# Replacements in a minibinder against a serine aminopeptidase S33 domain-containing protein

The target was a serine aminopeptidase S33 domain-containing protein, or possibly one domain of it. Its site combined largely hydrophobic helical surfaces with loops bearing polar and basic side chains.

Target sequence: MNIKEKNITIQGEYAIGATITYENEQKKSPAVVIIMGTGQLDRDGNGFGFKSNIYKELAQTFAEFGYVSARYDKRGTHASGGNFIRTGLSDLVNDAISVIQYLKKQPYVDADRILVCGHSEGTMITALLSEKEETAGLILLGGAGMSLKDALYYQNTRVAAEIPNLKGVAGAIFRKSFDLKKQLALIDDLFRKSKETTKDKVYAKGAVMPAKWLREHGAYTTADYNAILKSYGKPILAVTGKADMQADYRMLDALQGVSHITCSAPEGLTHILRVDHGDNSMLKLKKTYRELMKKPLDSDLKASIKNWLDTSF

Starting 67-residue minibinder: MKKFISFEDFSELDLEEELKVVAELTKGLPPEERKNLIDLYFLYYFFDFDEEDFYNFFIKKVKKNKK

Predicted structure:
Amino acid sequence: MNIKEKNITIQGEYAIGATITYENEQKKSPAVVIIMGTGQLDRDGNGFGFKSNIYKELAQTFAEFGYVSARYDKRGTHASGGNFIRTGLSDLVNDAISVIQYLKKQPYVDADRILVCGHSEGTMITALLSEKEETAGLILLGGAGMSLKDALYYQNTRVAAEIPNLKGVAGAIFRKSFDLKKQLALIDDLFRKSKETTKDKVYAKGAVMPAKWLREHGAYTTADYNAILKSYGKPILAVTGKADMQADYRMLDALQGVSHITCSAPEGLTHILRVDHGDNSMLKLKKTYRELMKKPLDSDLKASIKNWLDTSF
Amino acid sequence: MKKFISFEDFSELDLEEELKVVAELTKGLPPEERKNLIDLYFLYYFFDFDEEDFYNFFIKKVKKNKK
Repeated sequence: MNIKEKNITIQGEYAIGATITYENEQKKSPAVVIIMGTGQLDRDGNGFGFKSNIYKELAQTFAEFGYVSARYDKRGTHASGGNFIRTGLSDLVNDAISVIQYLKKQPYVDADRILVCGHSEGTMITALLSEKEETAGLILLGGAGMSLKDALYYQNTRVAAEIPNLKGVAGAIFRKSFDLKKQLALIDDLFRKSKETTKDKVYAKGAVMPAKWLREHGAYTTADYNAILKSYGKPILAVTGKADMQADYRMLDALQGVSHITCSAPEGLTHILRVDHGDNSMLKLKKTYRELMKKPLDSDLKASIKNWLDTSF
Repeated sequence: MKKFISFEDFSELDLEEELKVVAELTKGLPPEERKNLIDLYFLYYFFDFDEEDFYNFFIKKVKKNKK
């Protein structure tokens, strides 16, 4: 009931700005490391004009369930050191491991019961770290069973399907100018360029792109992630909502029927872990999210996480 | 003379409205130049990097192509 937070710095390759959330530090508790998705939102899930509070509300939820949680700023952003553009997937994995290792040393944490909760890109980071660091279970929200490239293909395909619905002069222009096959080829070329260099940066039409991040993500397929999760052997909860416009819930199909993996694709659940029963339009995404962010995380999602925790541990 | 929407105002737009802005900003450019700027916009949109730095870069490219 009395949920507390403390801001700390965890020493990895660079300083990691983190928040520990807990209810009771007088006994050893299980713990959860929360790993954010792509981009430069802060450890709470917030940025300019965007106040989702996803990771803050997840941390509060885990504390209500009796878990200590850690959430942290991405390398090269906010209170964490390093350089964002030069950060690769391996760096993100190593930073998550540093946070896990910090928690394993805390007197109020049961080192044998540390879980990882990955959201979006965080699901990929979680899968990869599970081969390198001992963990008790994985919670994968909005991205399980997908590589970054497949997520980009999914999102481009959704936008392509809505371009014909654009009205006016803009609609005429983009129906002629947006070619899904060409867009996917541009993505493939960017991954190829990143693979062909050892540098941390590559350029696309003059814009700086994170070459190390693209190269390292491009080294893993959806099949690679699925194999890692199937081999993990300890409890996994994988949730991708049917209204998620950034991660494809149908990718959970490859994880069905594996005894340690529980899959769920709730109706209306979006990428920001709120429910929307509207038209699920990429064209109206920000408007939809602005309204959804006025609500807390979906209560049915929180209940399903608690039920899974109670039955698996 | 072309007025450029601020990043703050642009960042509030849905994709549909952003596409209308991109169409207006690229108006009057040769078809190849317009197509290249549209390709650049979609690369930015899907990779979800630093929105303000990219927006400023995109506007700079639009201004250069108008000269």

All structures and binding effects described here were computed, and none was tested by experiment. Each mutant was built from and compared with the best design so far, called the template.

## Valine in place of Asp14

When valine replaced Asp14, the prediction was looser binding. This binder loop aspartate had hydrogen-bonded to the backbone of target Lys286 and Lys287. Valine kept the packing but could not accept those bonds, which probably explained the loss.

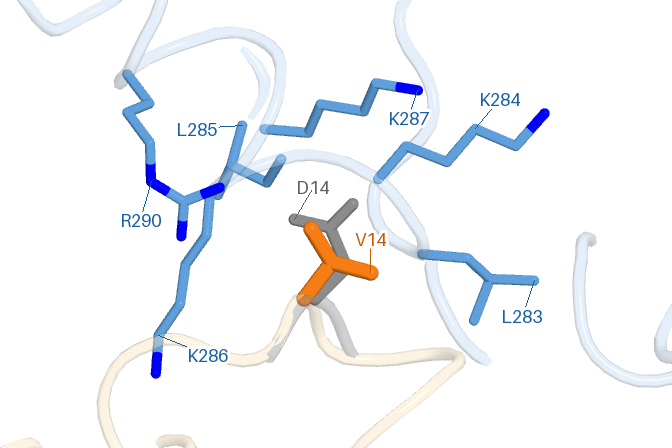
Valine (orange) in place of Asp14 (gray), with target residues Leu283 to Lys287 and Arg290 (blue). Dashes in these pictures mark polar contacts in a single prediction; some don't hold up in repeat predictions, and the text doesn't count them.

## Valine in place of Leu19, glutamate in place of Phe46

Valine at 19 with glutamate at 46 was predicted to be affinity-neutral. In helix 2, valine kept target Phe174 and traded Leu166 for Ala170 and Ile173. In helix 3, glutamate kept target Asn156 but lost Gln155 and Val159. The separate effects were unresolved, and the template stayed.

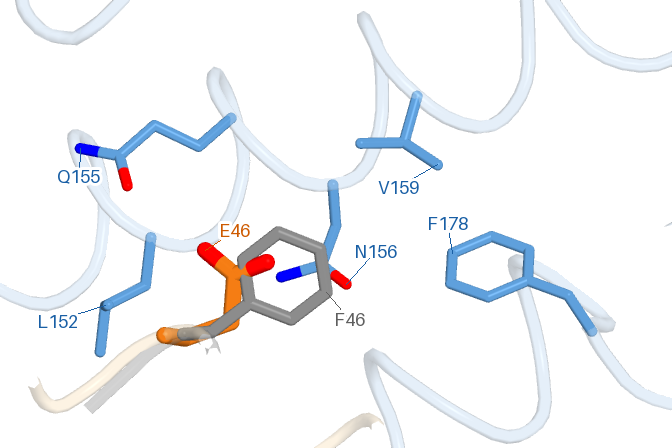
Glutamate in place of Phe46, with target Gln155, Asn156 and Val159.

## Histidine in place of Asp48

Where histidine replaced Asp48, modelled affinity was preserved. Either side chain only grazed target Thr38 and Gly39 from a binder loop, so little seemed at stake. Histidine was not retained.

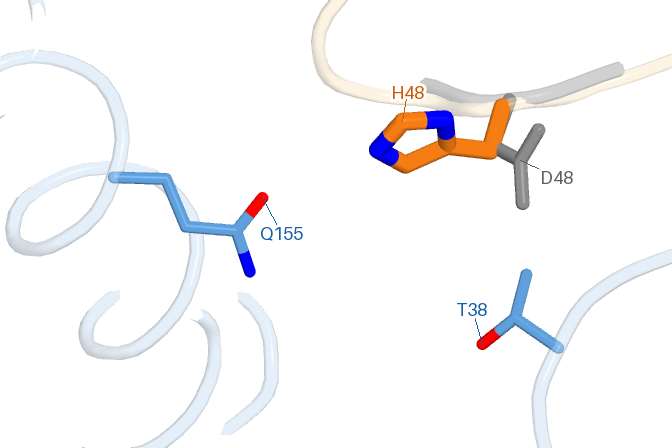
Histidine in place of Asp48, with target Thr38 and Gln155.

## Glutamate in place of Asp14

Incorporating glutamate at 14 reduced predicted affinity. The charge was unchanged, yet the bonds to the target backbone disappeared, as did the backbone bond between binder Leu15 and target Leu283. The loop apparently required aspartate's shorter reach.

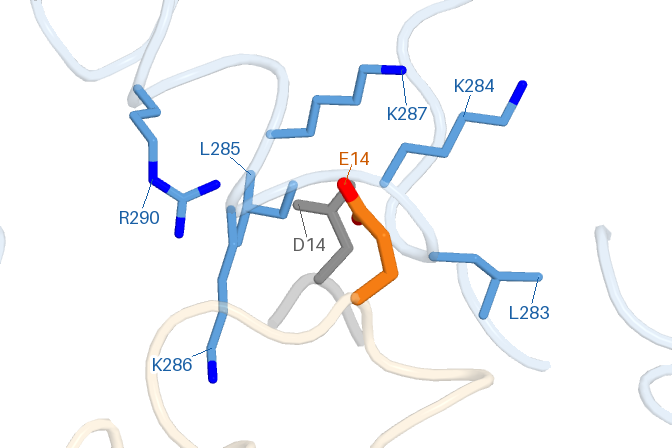
Glutamate in place of Asp14, with target Leu283 to Lys287.

## Tyrosine in place of Glu8, aspartate in place of Ser11

Here tyrosine at 8 and aspartate at 11, both in helix 1, kept computed binding steady. Tyrosine lay against target Phe48, as glutamate had. Position 11 exchanged a backbone hydrogen bond to target Lys286 for a salt bridge, perhaps an even trade. Neither was carried forward.

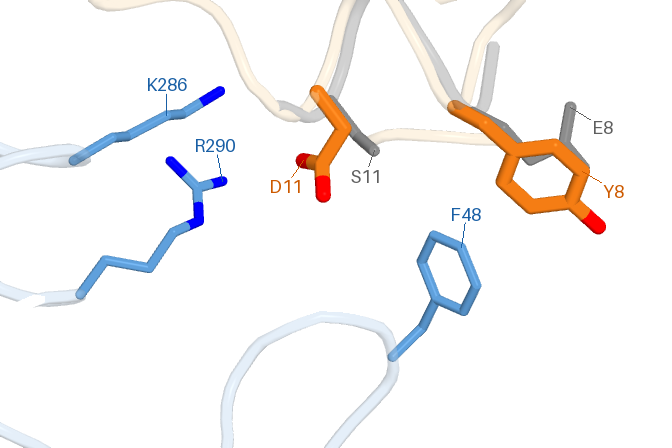
Tyrosine in place of Glu8 and aspartate in place of Ser11, with target Phe48, Lys286 and Arg290.

## Tryptophan in place of Phe42

After tryptophan replaced Phe42, the binder was predicted to hold the target more tightly than the template did. From helix 3, phenylalanine had touched target Phe174 and Phe178. The larger ring also reached Val159, Ile163 and Gln183, plausibly burying more nonpolar surface. This mutant became the template.

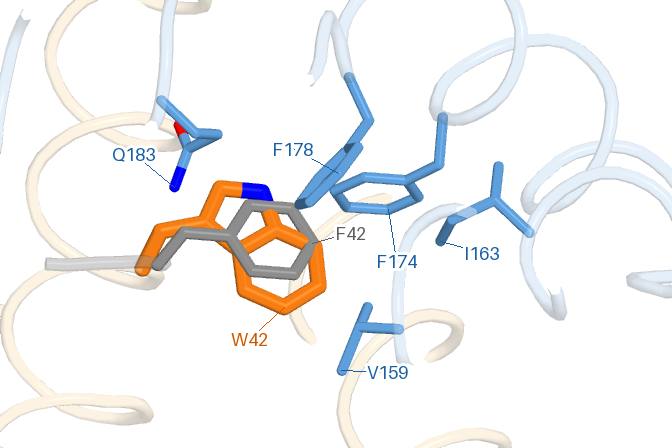
Tryptophan in place of Phe42, with target Val159, Ile163, Phe174, Phe178 and Gln183.

## Glutamine in place of Trp42

When glutamine replaced Trp42, the prediction was much looser binding. Glutamine kept target Phe178 and hydrogen-bonded to Gln183, but lost Val159, Ile163 and Phe174. A polar bond seemed poor compensation for aromatic packing.

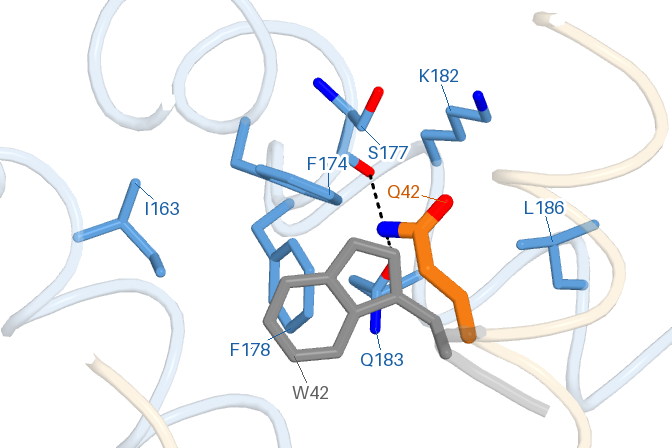
Glutamine in place of Trp42, with target Phe174, Phe178 and Gln183.

## Glutamate in place of Leu43

Glutamate at 43, in helix 3, was predicted to be strongly affinity-reducing. Leucine had rested against target Ala204. Glutamate formed a salt bridge with target Lys205, while binder Asp39 lost its own to that lysine. The mutant probably sacrificed hydrophobic packing merely to relocate an ion pair.

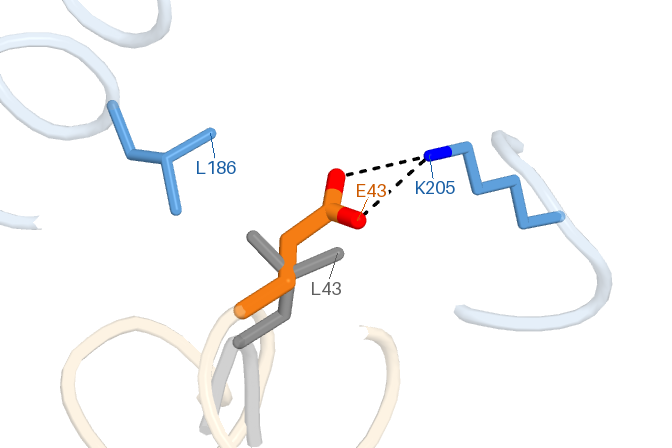
Glutamate in place of Leu43, with target Leu186 and Lys205 and the old binder laid onto the new pose.

## Aspartate in place of Glu18

Where aspartate replaced Glu18 in helix 2, computed affinity climbed. Glutamate's salt bridge to target Lys286 vanished, and aspartate found no stable partner. Elsewhere, binder Asp39, Leu40 and Phe47 gained packing while Val22, Ala23 and Trp42 lost some, so the contacts offered no clear explanation. This mutant became the template, carrying Asp18 and Trp42.

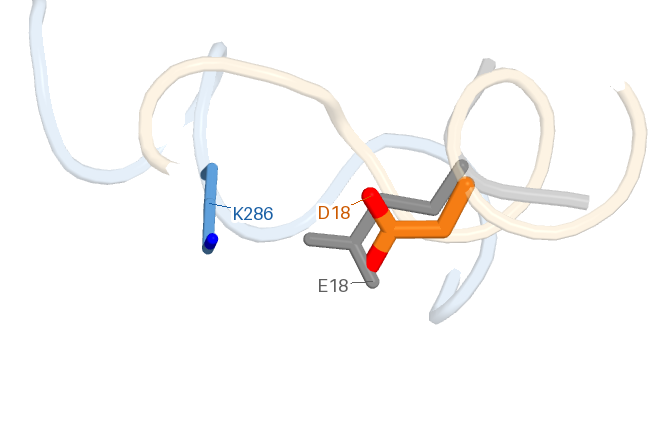
Aspartate in place of Glu18, with target Lys286.

## Isoleucine in place of Lys20

Incorporating isoleucine at 20 left predicted affinity essentially unaltered. This helix 2 position kept target Ala170 and added Ile173, but the extra nonpolar contact brought no evident benefit. The template kept lysine.

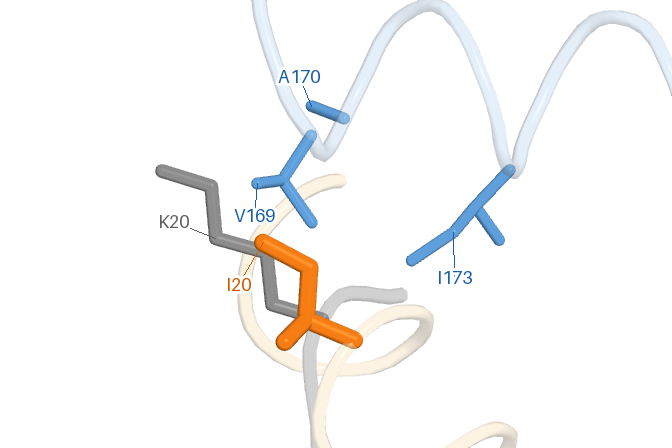
Isoleucine in place of Lys20, with target Val169, Ala170 and Ile173.

## Asparagine in place of Asp50

Here asparagine at loop position 50 kept modelled binding steady. Aspartate had hydrogen-bonded to target Gln40, which asparagine only brushed, suggesting that neither bond nor charge was essential. The template was unchanged.

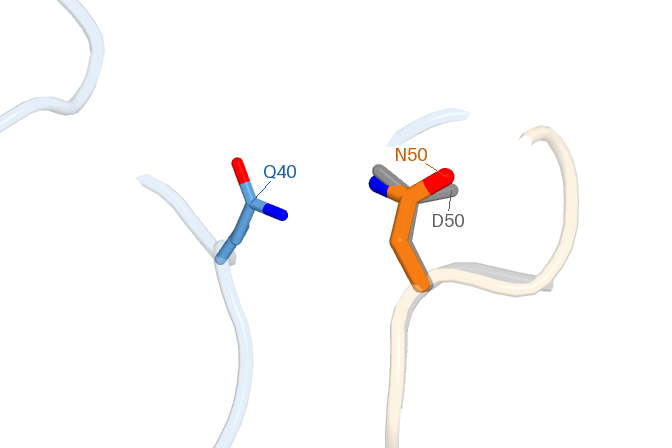
Asparagine in place of Asp50, with target Gln40.

## Lysine in place of Leu19

After lysine replaced Leu19, the binder was expected to hold far more loosely than the template. Contacts with target Leu166 and Phe174 gave way to contact with Ser177. Since valine had been tolerated in a paired replacement, the likely problem was a charge against this hydrophobic patch.

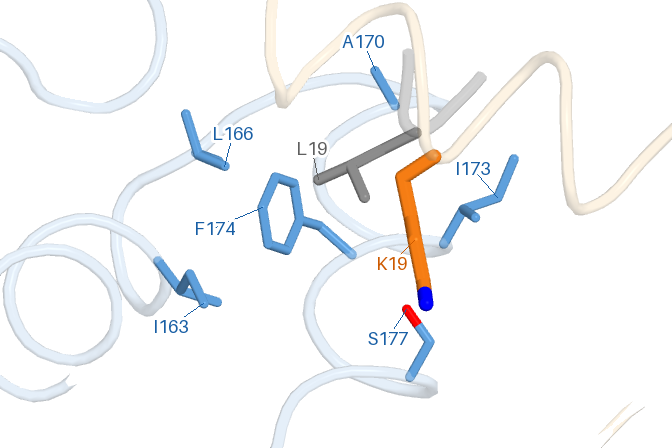
Lysine in place of Leu19, with target Leu166, Phe174 and Ser177.

## Glutamine in place of both Trp42 and Asp48

When glutamine was introduced at both 42 and 48, the prediction was much looser binding. Gln42 bonded to target Gln183 but lost Val159, Phe174 and Phe178. Gln48 touched target Thr38 without the hydrogen bond that aspartate made in this template. The earlier Gln42 mutant suggested that this replacement alone could account for the decline.

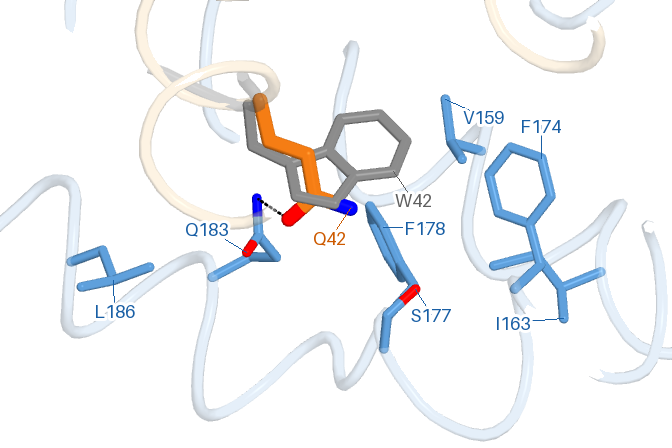
Glutamine in place of Trp42, with target Val159, Phe174, Phe178 and Gln183.

## Lysine in place of Leu19, aspartate in place of Leu43

Lysine at 19 with aspartate at 43 was predicted to be strongly affinity-reducing. The mutant could not be placed reliably on the target, leaving its contacts unknown. In the template, Leu19 met target Leu166 and Phe174, and Leu43 met target Leu186, Leu190 and Met209. Charges presumably suited neither patch.

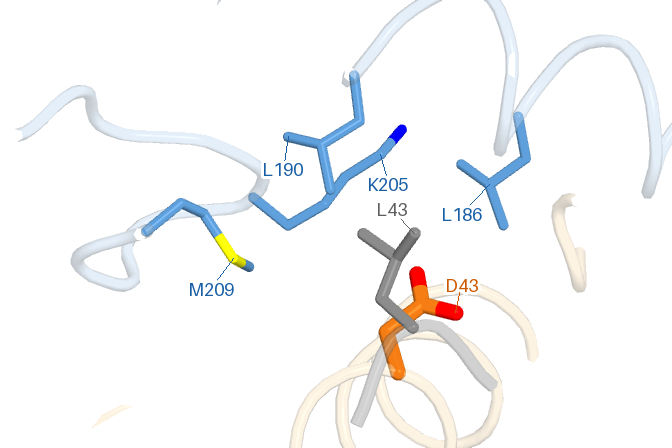
Aspartate in place of Leu43, with target Leu186, Leu190, Lys205 and Met209 and the mutant laid onto the template's pose.

## Glycine in place of Leu13, phenylalanine in place of Trp42

Where glycine replaced Leu13 and phenylalanine replaced Trp42, predicted affinity climbed. Glycine preserved the loop's backbone bond to target Lys286. Phenylalanine kept target Phe174, Phe178 and Gln183 and exchanged Val159 for Ser177, while binder Leu15 and Glu16 gained contact with target Phe174.

Glycine's flexibility may have let helix 2 resettle, but neither replacement was tried alone on this template. Both were carried forward.

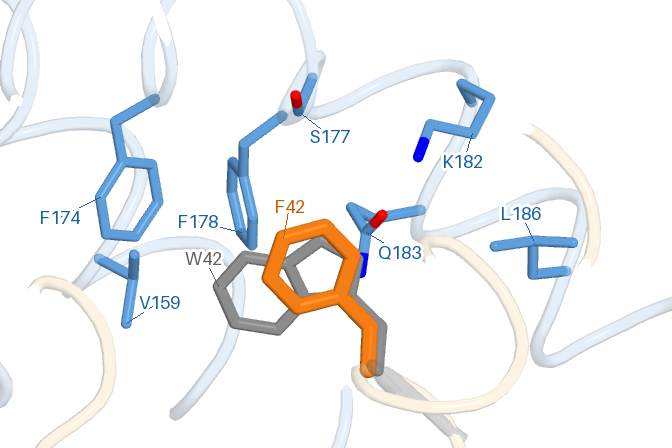
Phenylalanine in place of Trp42, with target Phe174, Ser177, Phe178 and Gln183.

## Leucine in place of Asp50

Incorporating leucine at 50 greatly reduced computed affinity, so the template stayed. Leucine lost the bond to target Gln40 and made no lasting contact. Binder Phe7 also lost target Phe48, and the contacts around binder Asp14 shifted. Because asparagine had lost the Gln40 bond harmlessly, the loop more likely needed a small polar residue.

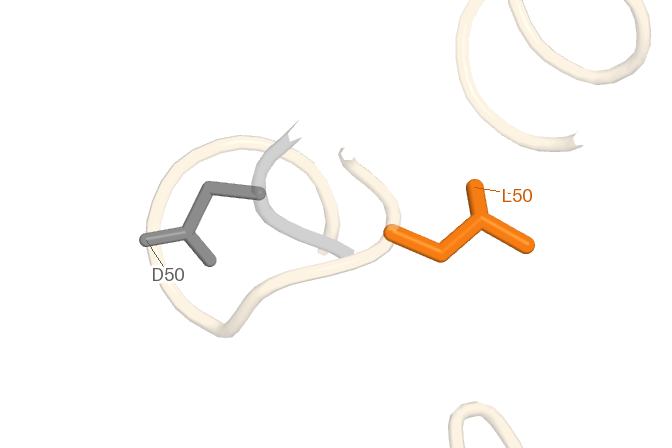
Leucine in place of Asp50, with the old binder laid onto the new pose and no target residue near enough to draw.

## The best design

The best design differed from the start by glycine in place of Leu13 and aspartate in place of Glu18, with position 42 back at phenylalanine. It was predicted to bind far better than the start. In its confidently modelled interface, Asp18 did form a salt bridge with target Lys286.

Final sequence: MKKFISFEDFSEGDLEEDLKVVAELTKGLPPEERKNLIDLYFLYYFFDFDEEDFYNFFIKKVKKNKK

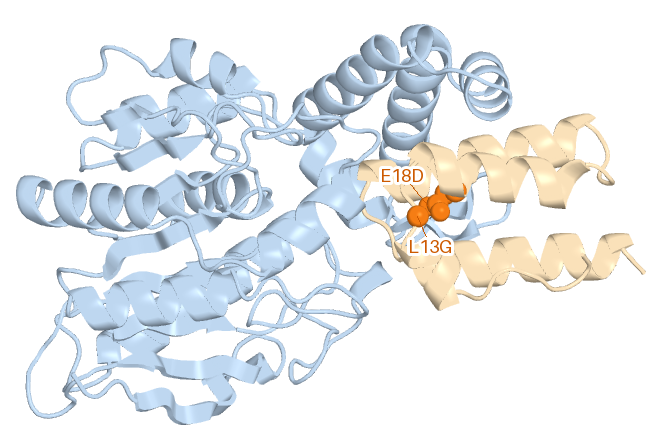
The final complex, with the target pale blue, the binder pale orange and side chains differing from the start as orange spheres.

## What this target wants from a binder

The predictions favored a hydrophobic core: an aliphatic side chain at binder position 19 against target Phe174, an aromatic ring at 42 against target Phe174 and Phe178, and leucine at 43 near target Leu186. Binder Phe47 and Phe49 extended this packing but were never varied.

Around the core, they favored aspartate at 14 to bond with the target backbone at Lys286 and Lys287, aspartate at 18, a small polar residue at 50, and glycine at 13 in company with Phe42. Positions 8, 11, 20, 46 and 48 tolerated change, some only as tested in pairs.

They disfavored charge at 19 or 43, glutamine at 42, leucine at 50, and a longer or nonpolar side chain at 14. New polar bonds did not make up for lost core packing in these models.